Shaping a nanobody against a DUF1428 domain-containing protein

The starting design is a nanobody that lays its CDR3 loop across the helices and strands of a DUF1428 domain-containing protein, with its framework resting alongside. All structures and binding outcomes described here are computed predictions rather than measurements.

The target sequence is MAAYIDGFVIAVPKKNVETYRKIAKVASKVWMDAGALQYIEAVGDDLATNHGTPFTKLARTKPTETVVFSYVVYKSRAHRDRVNAKVMKDKRMLKLMEAPMPFDGKRMSMGGFKIIVKA

The starting nanobody is QVQLVESGGGMVQPGGSLRLSCAASGFTSDDDYLSWVRRAPGKGPEWVSTIYGRRGDISYADSVKGRFTISRDNAKNTLYLQMNSLKPEDTALYYCARFPPYFFFGGGAHWGQGTQVTVSS

Predicted starting complex, target first:
Amino acid sequence: MAAYIDGFVIAVPKKNVETYRKIAKVASKVWMDAGALQYIEAVGDDLATNHGTPFTKLARTKPTETVVFSYVVYKSRAHRDRVNAKVMKDKRMLKLMEAPMPFDGKRMSMGGFKIIVKA
Amino acid sequence: QVQLVESGGGMVQPGGSLRLSCAASGFTSDDDYLSWVRRAPGKGPEWVSTIYGRRGDISYADSVKGRFTISRDNAKNTLYLQMNSLKPEDTALYYCARFPPYFFFGGGAHWGQGTQVTVSS
């Protein structure tokens, strides 16, 4: 039963989206092996809007960047903590983290969310 | 800006002991995971031990259980690794790392530059 999500909003240079996808594919296996219920990476497609704050403004994208919207689903906050503890120990993740990321980590937004409605 | 500086490495004979320190600056959070990770010559990174600062939960890699003790001093913002009964296979560059409770590959984690431990007769 899913009750918790970690969410991420990331400004990614358009030229780096394929590199990002390859890294994310490895990371997805690590999270799923560690017990995450779902792992999603989605690249922006229809982000222009005159209503509310666009994701490009939230992520502070440069003209050469797009937005990646990512989330990982867990049973609970406690389950998220256990999964992330396994992920940070995983040799595949430690190896990934040795290399520079294809995005500016300082502009990444991230946080944990309790699910309040699930259909 | 978070900075992590390791110290206390050196050369020691098999069976010896060392105590590593990791001084942190630029933050004072109890909620983060604090880890030791090592990289042996010609090998990839290997997780050694973690302490979850908020709850104090501790875990160790099987290869170091019973020989290594992780601890932290929140007042000094310093992480320690007491290493006893050292073996040649413990030879590595030892890094400290700080992970937030929610992190994403490459984002949110901070790493030190490492301190060398060499165990040889």

Residues are numbered sequentially along each chain, not by an antibody scheme. In CDR3, binder F99 lies against target M88 and M97, and binder Y102, F103, F104 and F105 cover a largely hydrophobic surface. From the framework, binder V37, P45 and W111 gather around target L94, and binder R39 forms a salt bridge with target E98. Binder Y33 in CDR1 hydrogen bonds to the backbone of target D81, and binder S59 in CDR2 to target K89. Each variant is made from the best design so far and compared with it, and substituted positions are always the binder's.

What happens with F to H at position 103, in CDR3? The substitution is expected to reduce affinity and is not kept. Phenylalanine touches target W31, N84, V87 and M88, whereas histidine meets only M88 and M97. The backbone hydrogen bond from binder P101 to target N84 also disappears. A smaller, more polar ring seems a poor match for this mostly nonpolar patch.

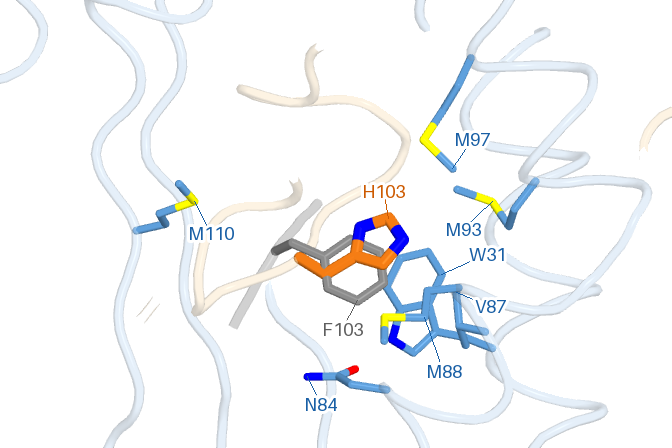
F to H at position 103 is shown near target W31, N84, V87 and M88, with the old side chain gray, the new one orange and target residues blue. Only one of the repeated predictions is pictured each time, with dashes for its possible hydrogen bonds; only those that persist from model to model count as bonds in the text.

How does Y to F at position 102 fare together with F to L at position 105? Predicted affinity is about the same, so the starting design stays. Without its hydroxyl, the ring at 102 keeps target M110 and G111 and adds R80. Leucine at 105 retains target Y20 and F103 but gives up I23, A24, A27, M93 and M101. That wider reach may be dispensable, although the two substitutions could be offsetting each other.

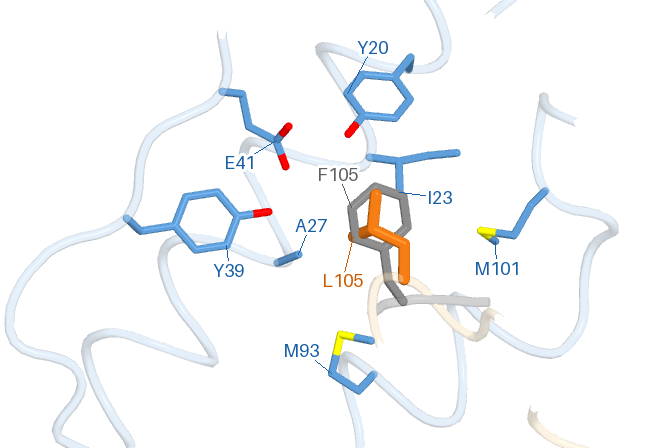
F to L at position 105 is shown with target Y20, I23, A27, M93 and M101.

What follows from G to Y at position 107 and G to D at position 108, further along CDR3? The pair is expected to leave affinity essentially unchanged and is set aside. Both glycines only graze the target. The tyrosine spreads over target M101, G105, K106, M108 and M110 and hydrogen bonds to the G105 backbone, while the aspartate finds no lasting partner. These added contacts bring no evident benefit.

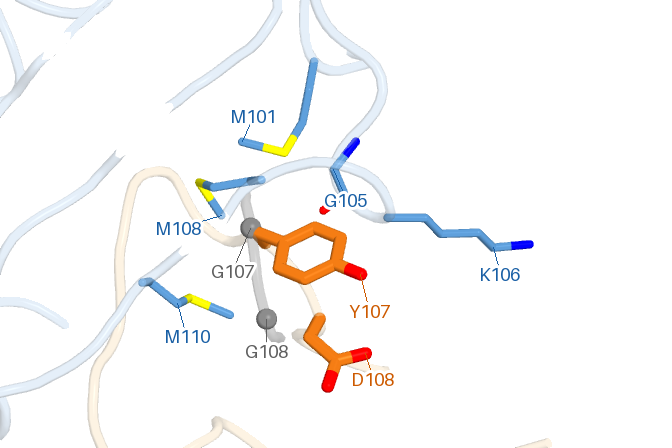
G to Y at position 107 and G to D at position 108 appear beside target M101, G105, K106, M108 and M110.

What about F to L at both positions 104 and 105? This variant is expected to be a stronger binder and becomes the best design so far. Binder L104 keeps target F8, Y39 and M108, adds W31, and lets go of I10, E41 and S70. Binder L105 rests on target Y20, I23 and F103, while binder Y102 picks up target D6 and R80. Two smaller hydrophobic side chains may let the loop settle more comfortably, but neither can be credited alone.

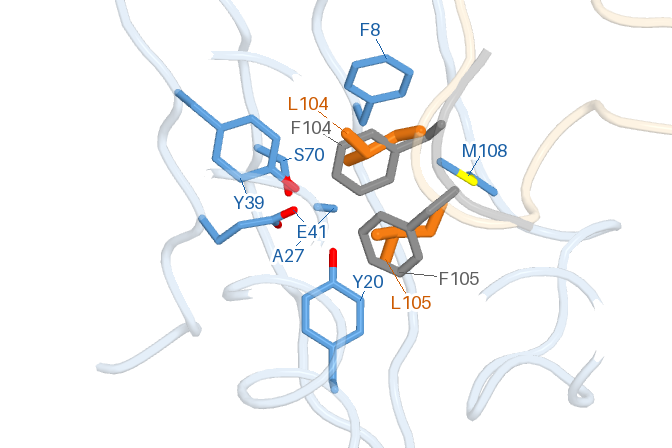
F to L at positions 104 and 105 is shown among target F8, Y20, Y39, E41 and M108.

With both leucines in place, what does F to Y at position 103 do? It is expected to reduce affinity sharply, and phenylalanine stays. Tyrosine trades target W31, N84, V87 and M88 for M97 alone, and neighbouring binder Y102 loses target D6, M110 and G111. The only addition is a hydroxyl, which suggests that a polar tip is hard to accommodate here and displaces the loop.

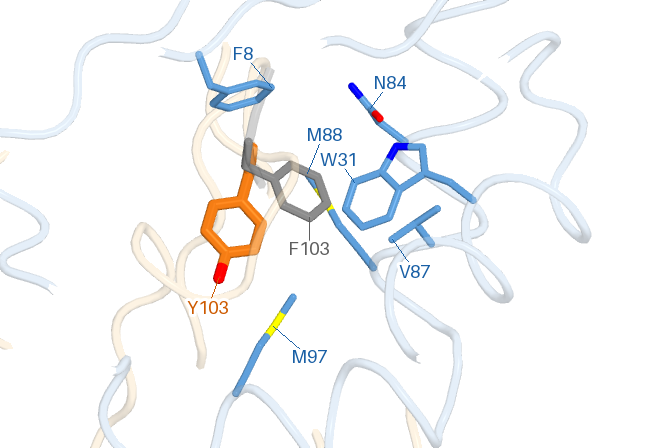
F to Y at position 103 is shown with target W31, N84, V87, M88 and M97.

How does Y to F at position 52, in CDR2, combine with F to H at position 103? The result is expected to be a weaker binder, and neither is kept. Either ring at 52 touches target A85. Histidine, however, merely brushes target W31 and M88, where phenylalanine sits firmly. It is the likelier cause, given its earlier result on its own.

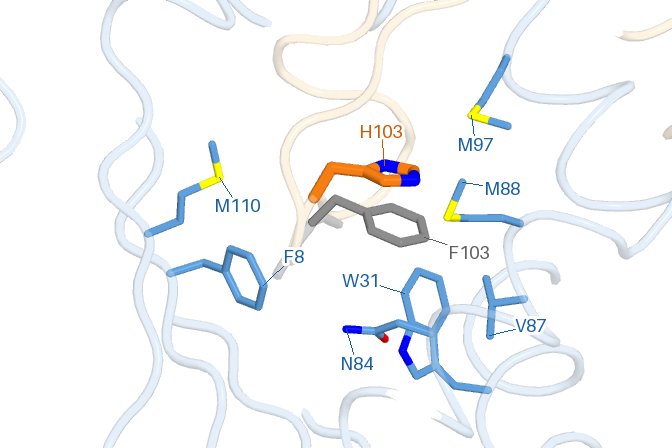
F to H at position 103 appears amid target F8, W31, M88, M97 and M110.

And F to R at position 103? A much weaker binder is expected, so the variant is dropped. Arginine makes only glancing contact with target D6, F8, W31 and N84. A new hydrogen bond from binder W111 to the backbone of target M97 does not make up the difference. A flexible, charged side chain is probably costly to bury where the nonpolar ring fits.

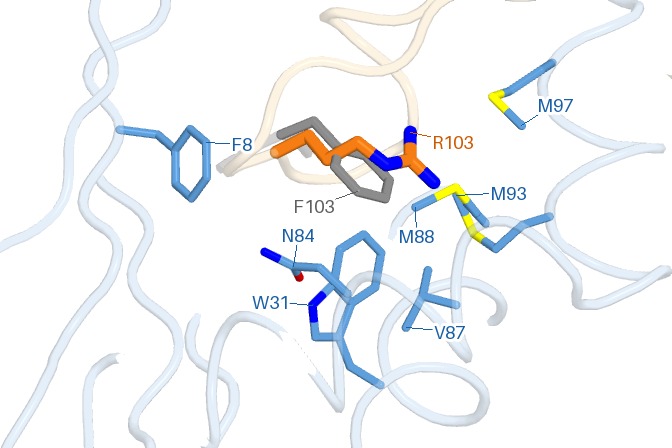
F to R at position 103 is shown near target F8, W31, N84, V87 and M88.

What is the effect of G to Y at position 106, in CDR3? It is expected to reduce affinity greatly, and glycine remains. Glycine only skims target M97 and M101, while tyrosine presses on both and on target I23, L96, P102 and F103. Meanwhile binder F103 shifts from target N84 and M88 toward M93 and M97. The new bulk may push the loop out of place, or the loop may need glycine's backbone freedom.

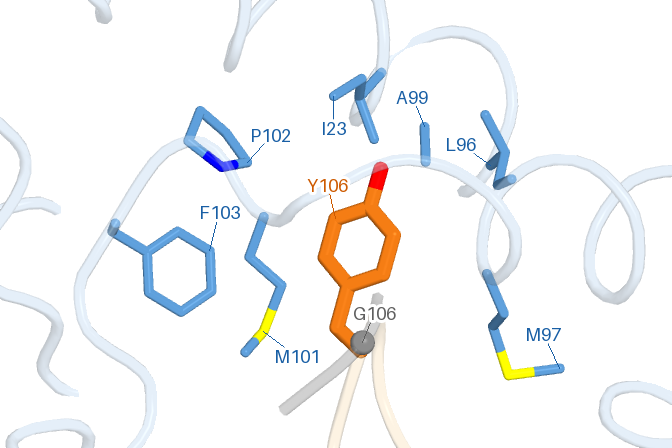
G to Y at position 106 is shown with target I23, L96, M97, M101, P102 and F103.

What comes of R to S at position 55, in CDR2, with G to A at position 107? Little change in affinity is expected, and the pair is not adopted. Neither residue at 55 holds a steady contact. Alanine turns glycine's light touch on target F103 and M108 into closer packing, but binder L104 loses target M108, so the exchange may be roughly even.

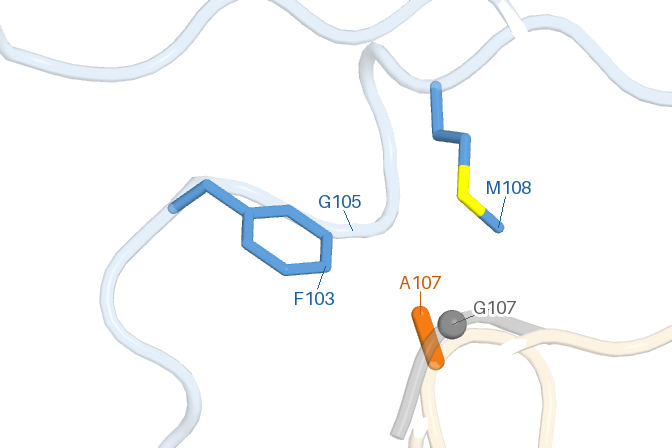
G to A at position 107 appears next to target F103, G105 and M108.

How does Y to H at position 33, in CDR1, fare alongside G to Y at position 106? The variant is expected to be a weaker binder and is discarded. Histidine keeps target M88 but loses A85 and the hydrogen bond to D81. Tyrosine at 106 reaches target Y20, M101 and F103, while binder P101 loses its hydrogen bond to target N84. The loop again seems displaced, though either substitution could contribute.

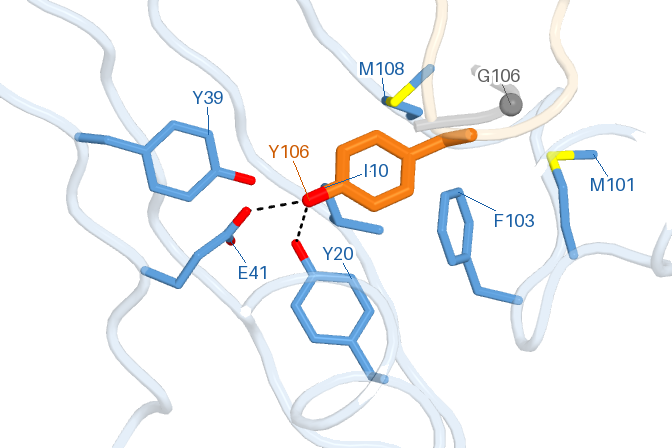
G to Y at position 106 is shown among target Y20, M101, F103 and M108.

What if Y to L at position 102 accompanies G to A at position 107? Together they are expected to enhance affinity, and both are carried forward. Leucine keeps target D6, M110 and G111 and exchanges R80 for F8, a natural partner for a nonpolar side chain. Alanine again lies against target F103 and M108. Its earlier neutral pairing points toward the leucine, though neither is tested alone.

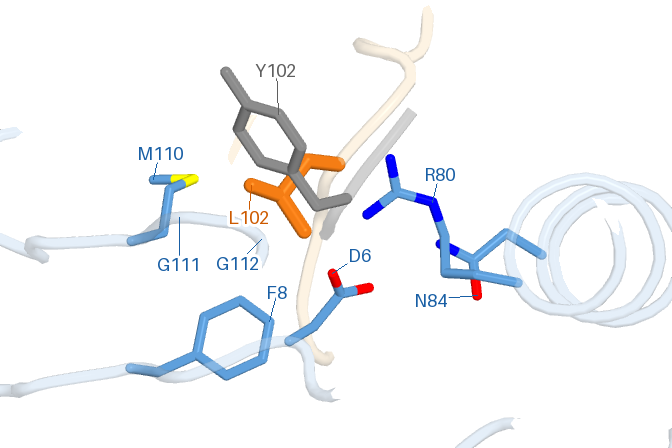
Y to L at position 102 is shown with target D6, F8, R80, M110 and G111.

What does F to Y at position 99, in CDR3, do? It is expected to reduce affinity severely and is rejected. Phenylalanine lies against target M88 and M97, but the variant cannot be placed reliably on the target, so its contacts are unknown. Plausibly, the two methionines offer a buried hydroxyl no good partner.

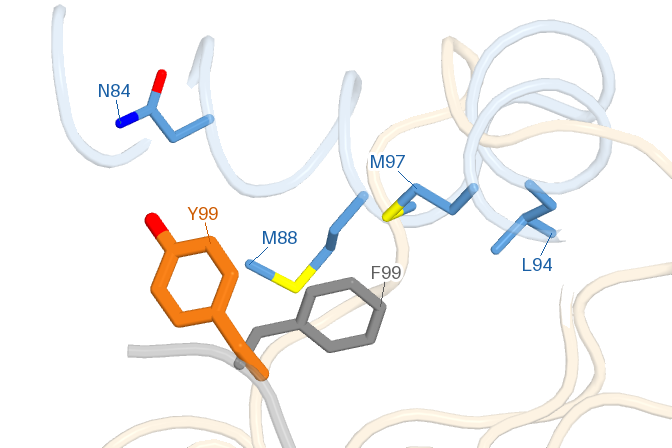
F to Y at position 99 is laid onto the earlier design's pose, beside target N84, M88, L94 and M97.

What results from L to Y at position 102 with L to F at position 105? Restoring these starting residues is expected to reduce affinity, so the leucines stay. Tyrosine loses target F8, while phenylalanine adds target A24, A27 and M101 to the leucine's contacts. The lost F8 contact or crowding by two rings may be responsible, but the contacts do not settle it.

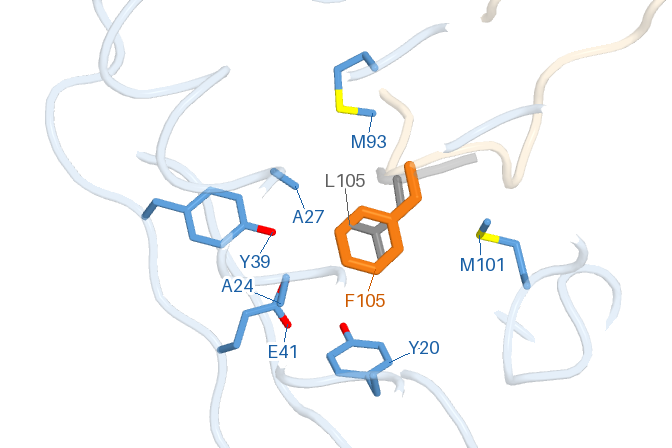
L to F at position 105 appears with target Y20, A24, A27 and M101.

How about L to D at position 105? This variant is expected to be a far weaker binder and is not kept. Leucine sits against target Y20, I23 and F103, whereas with aspartate no dependable arrangement of the complex emerges. A carboxylate would probably have to shed water here without gaining a compensating charge partner.

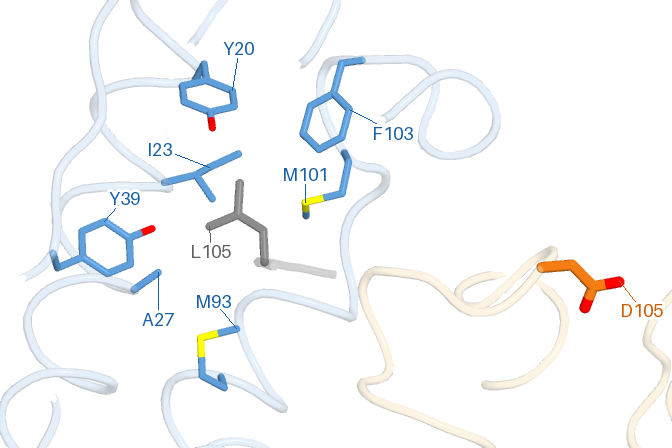
L to D at position 105 is laid onto the earlier design's pose, near target Y20, I23 and F103.

What happens with L to Y at position 104? It is expected to enhance affinity and joins the best design so far. Leucine at this stage touches target F8 and Y39. Tyrosine keeps both, adds W31, S70 and M108, and hydrogen bonds to Y39 and E41. This site appears to offer both a nonpolar wall for the ring and polar partners for its hydroxyl.

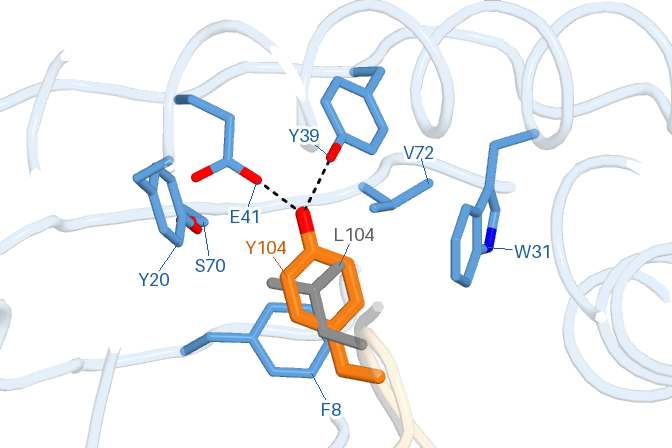
L to Y at position 104 is shown with target F8, W31, Y39, E41 and S70.

And F to W at position 103? A stronger binder is expected, and tryptophan is carried forward. In the best design so far, phenylalanine meets target N84, V87 and M88 but no longer W31. Tryptophan gives up N84, regains W31 and extends to M93 and M97. Its broad, mostly nonpolar ring system probably fills the patch more completely, without a protruding hydroxyl or a charge.

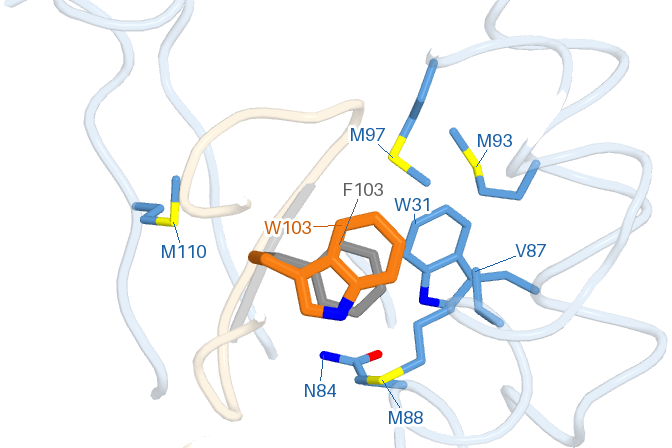
F to W at position 103 appears amid target W31, V87, M88, M93 and M97.

With tryptophan next door, what does Y to L at position 104 do? It is expected to reduce affinity greatly, so tyrosine stays. Leucine still touches target F8, W31 and Y39 but loses M108 and the hydrogen bonds to Y39 and E41. Binder L102 also slips from target D6 and F8, which suggests that the tyrosine helps hold its neighbours in place.

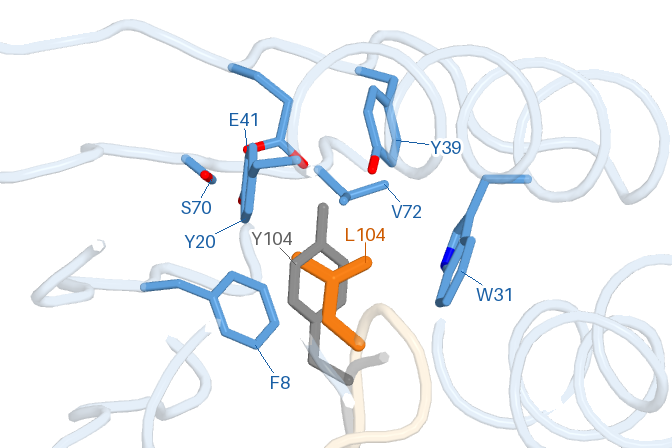
Y to L at position 104 is shown near target F8, W31, Y39 and E41.

What comes of A to F at position 107? Affinity is expected to stay about level, and alanine is retained. Alanine touches target M108, and phenylalanine adds M101, F103 and G105. As with the earlier tyrosine, this position seems to have room for a ring but little to gain from one.

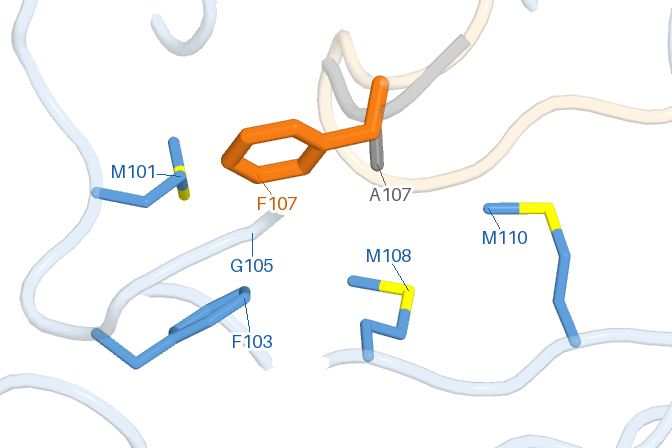
A to F at position 107 appears beside target M101, F103, G105 and M108.

The best design overall differs from the start by L102, W103, Y104, L105 and A107, all in CDR3. Its interface is confidently modelled, and it is expected to be a much stronger binder than the starting nanobody.

Its sequence is QVQLVESGGGMVQPGGSLRLSCAASGFTSDDDYLSWVRRAPGKGPEWVSTIYGRRGDISYADSVKGRFTISRDNAKNTLYLQMNSLKPEDTALYYCARFPPLWYLGAGAHWGQGTQVTVSS

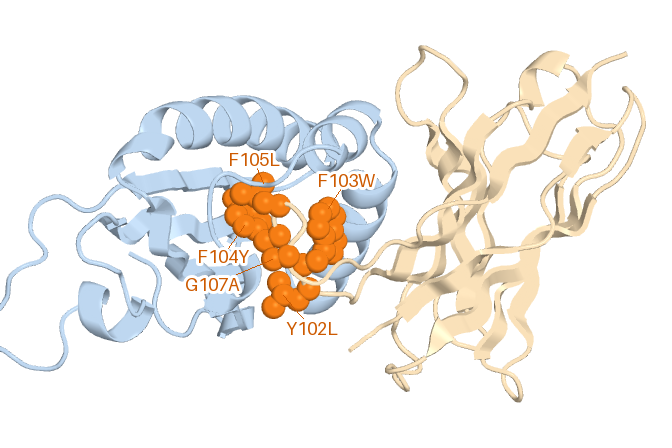
The whole final complex is shown with the target pale blue, the binder pale orange and the side chains that differ from the start as orange spheres.

Against this target, the predictions favor a hydrophobic CDR3 with side chains matched to each site. Binder position 103 does best with tryptophan against target W31, V87 and the nearby methionines, and position 104 with a tyrosine that hydrogen bonds to target Y39 and E41. Around them, the favored binder residues are phenylalanine at 99, leucines at 102 and 105, and glycine at 106, while alanine suffices at 107. The supporting contacts with target K89, L94 and E98 are present in both the starting and final designs. The predictions disfavor tyrosine at binder 99, 103 or 106, histidine or arginine at 103, and aspartate at 105. They tend to reward a polar group where it has a partner, and added contact alone is no guide to predicted affinity.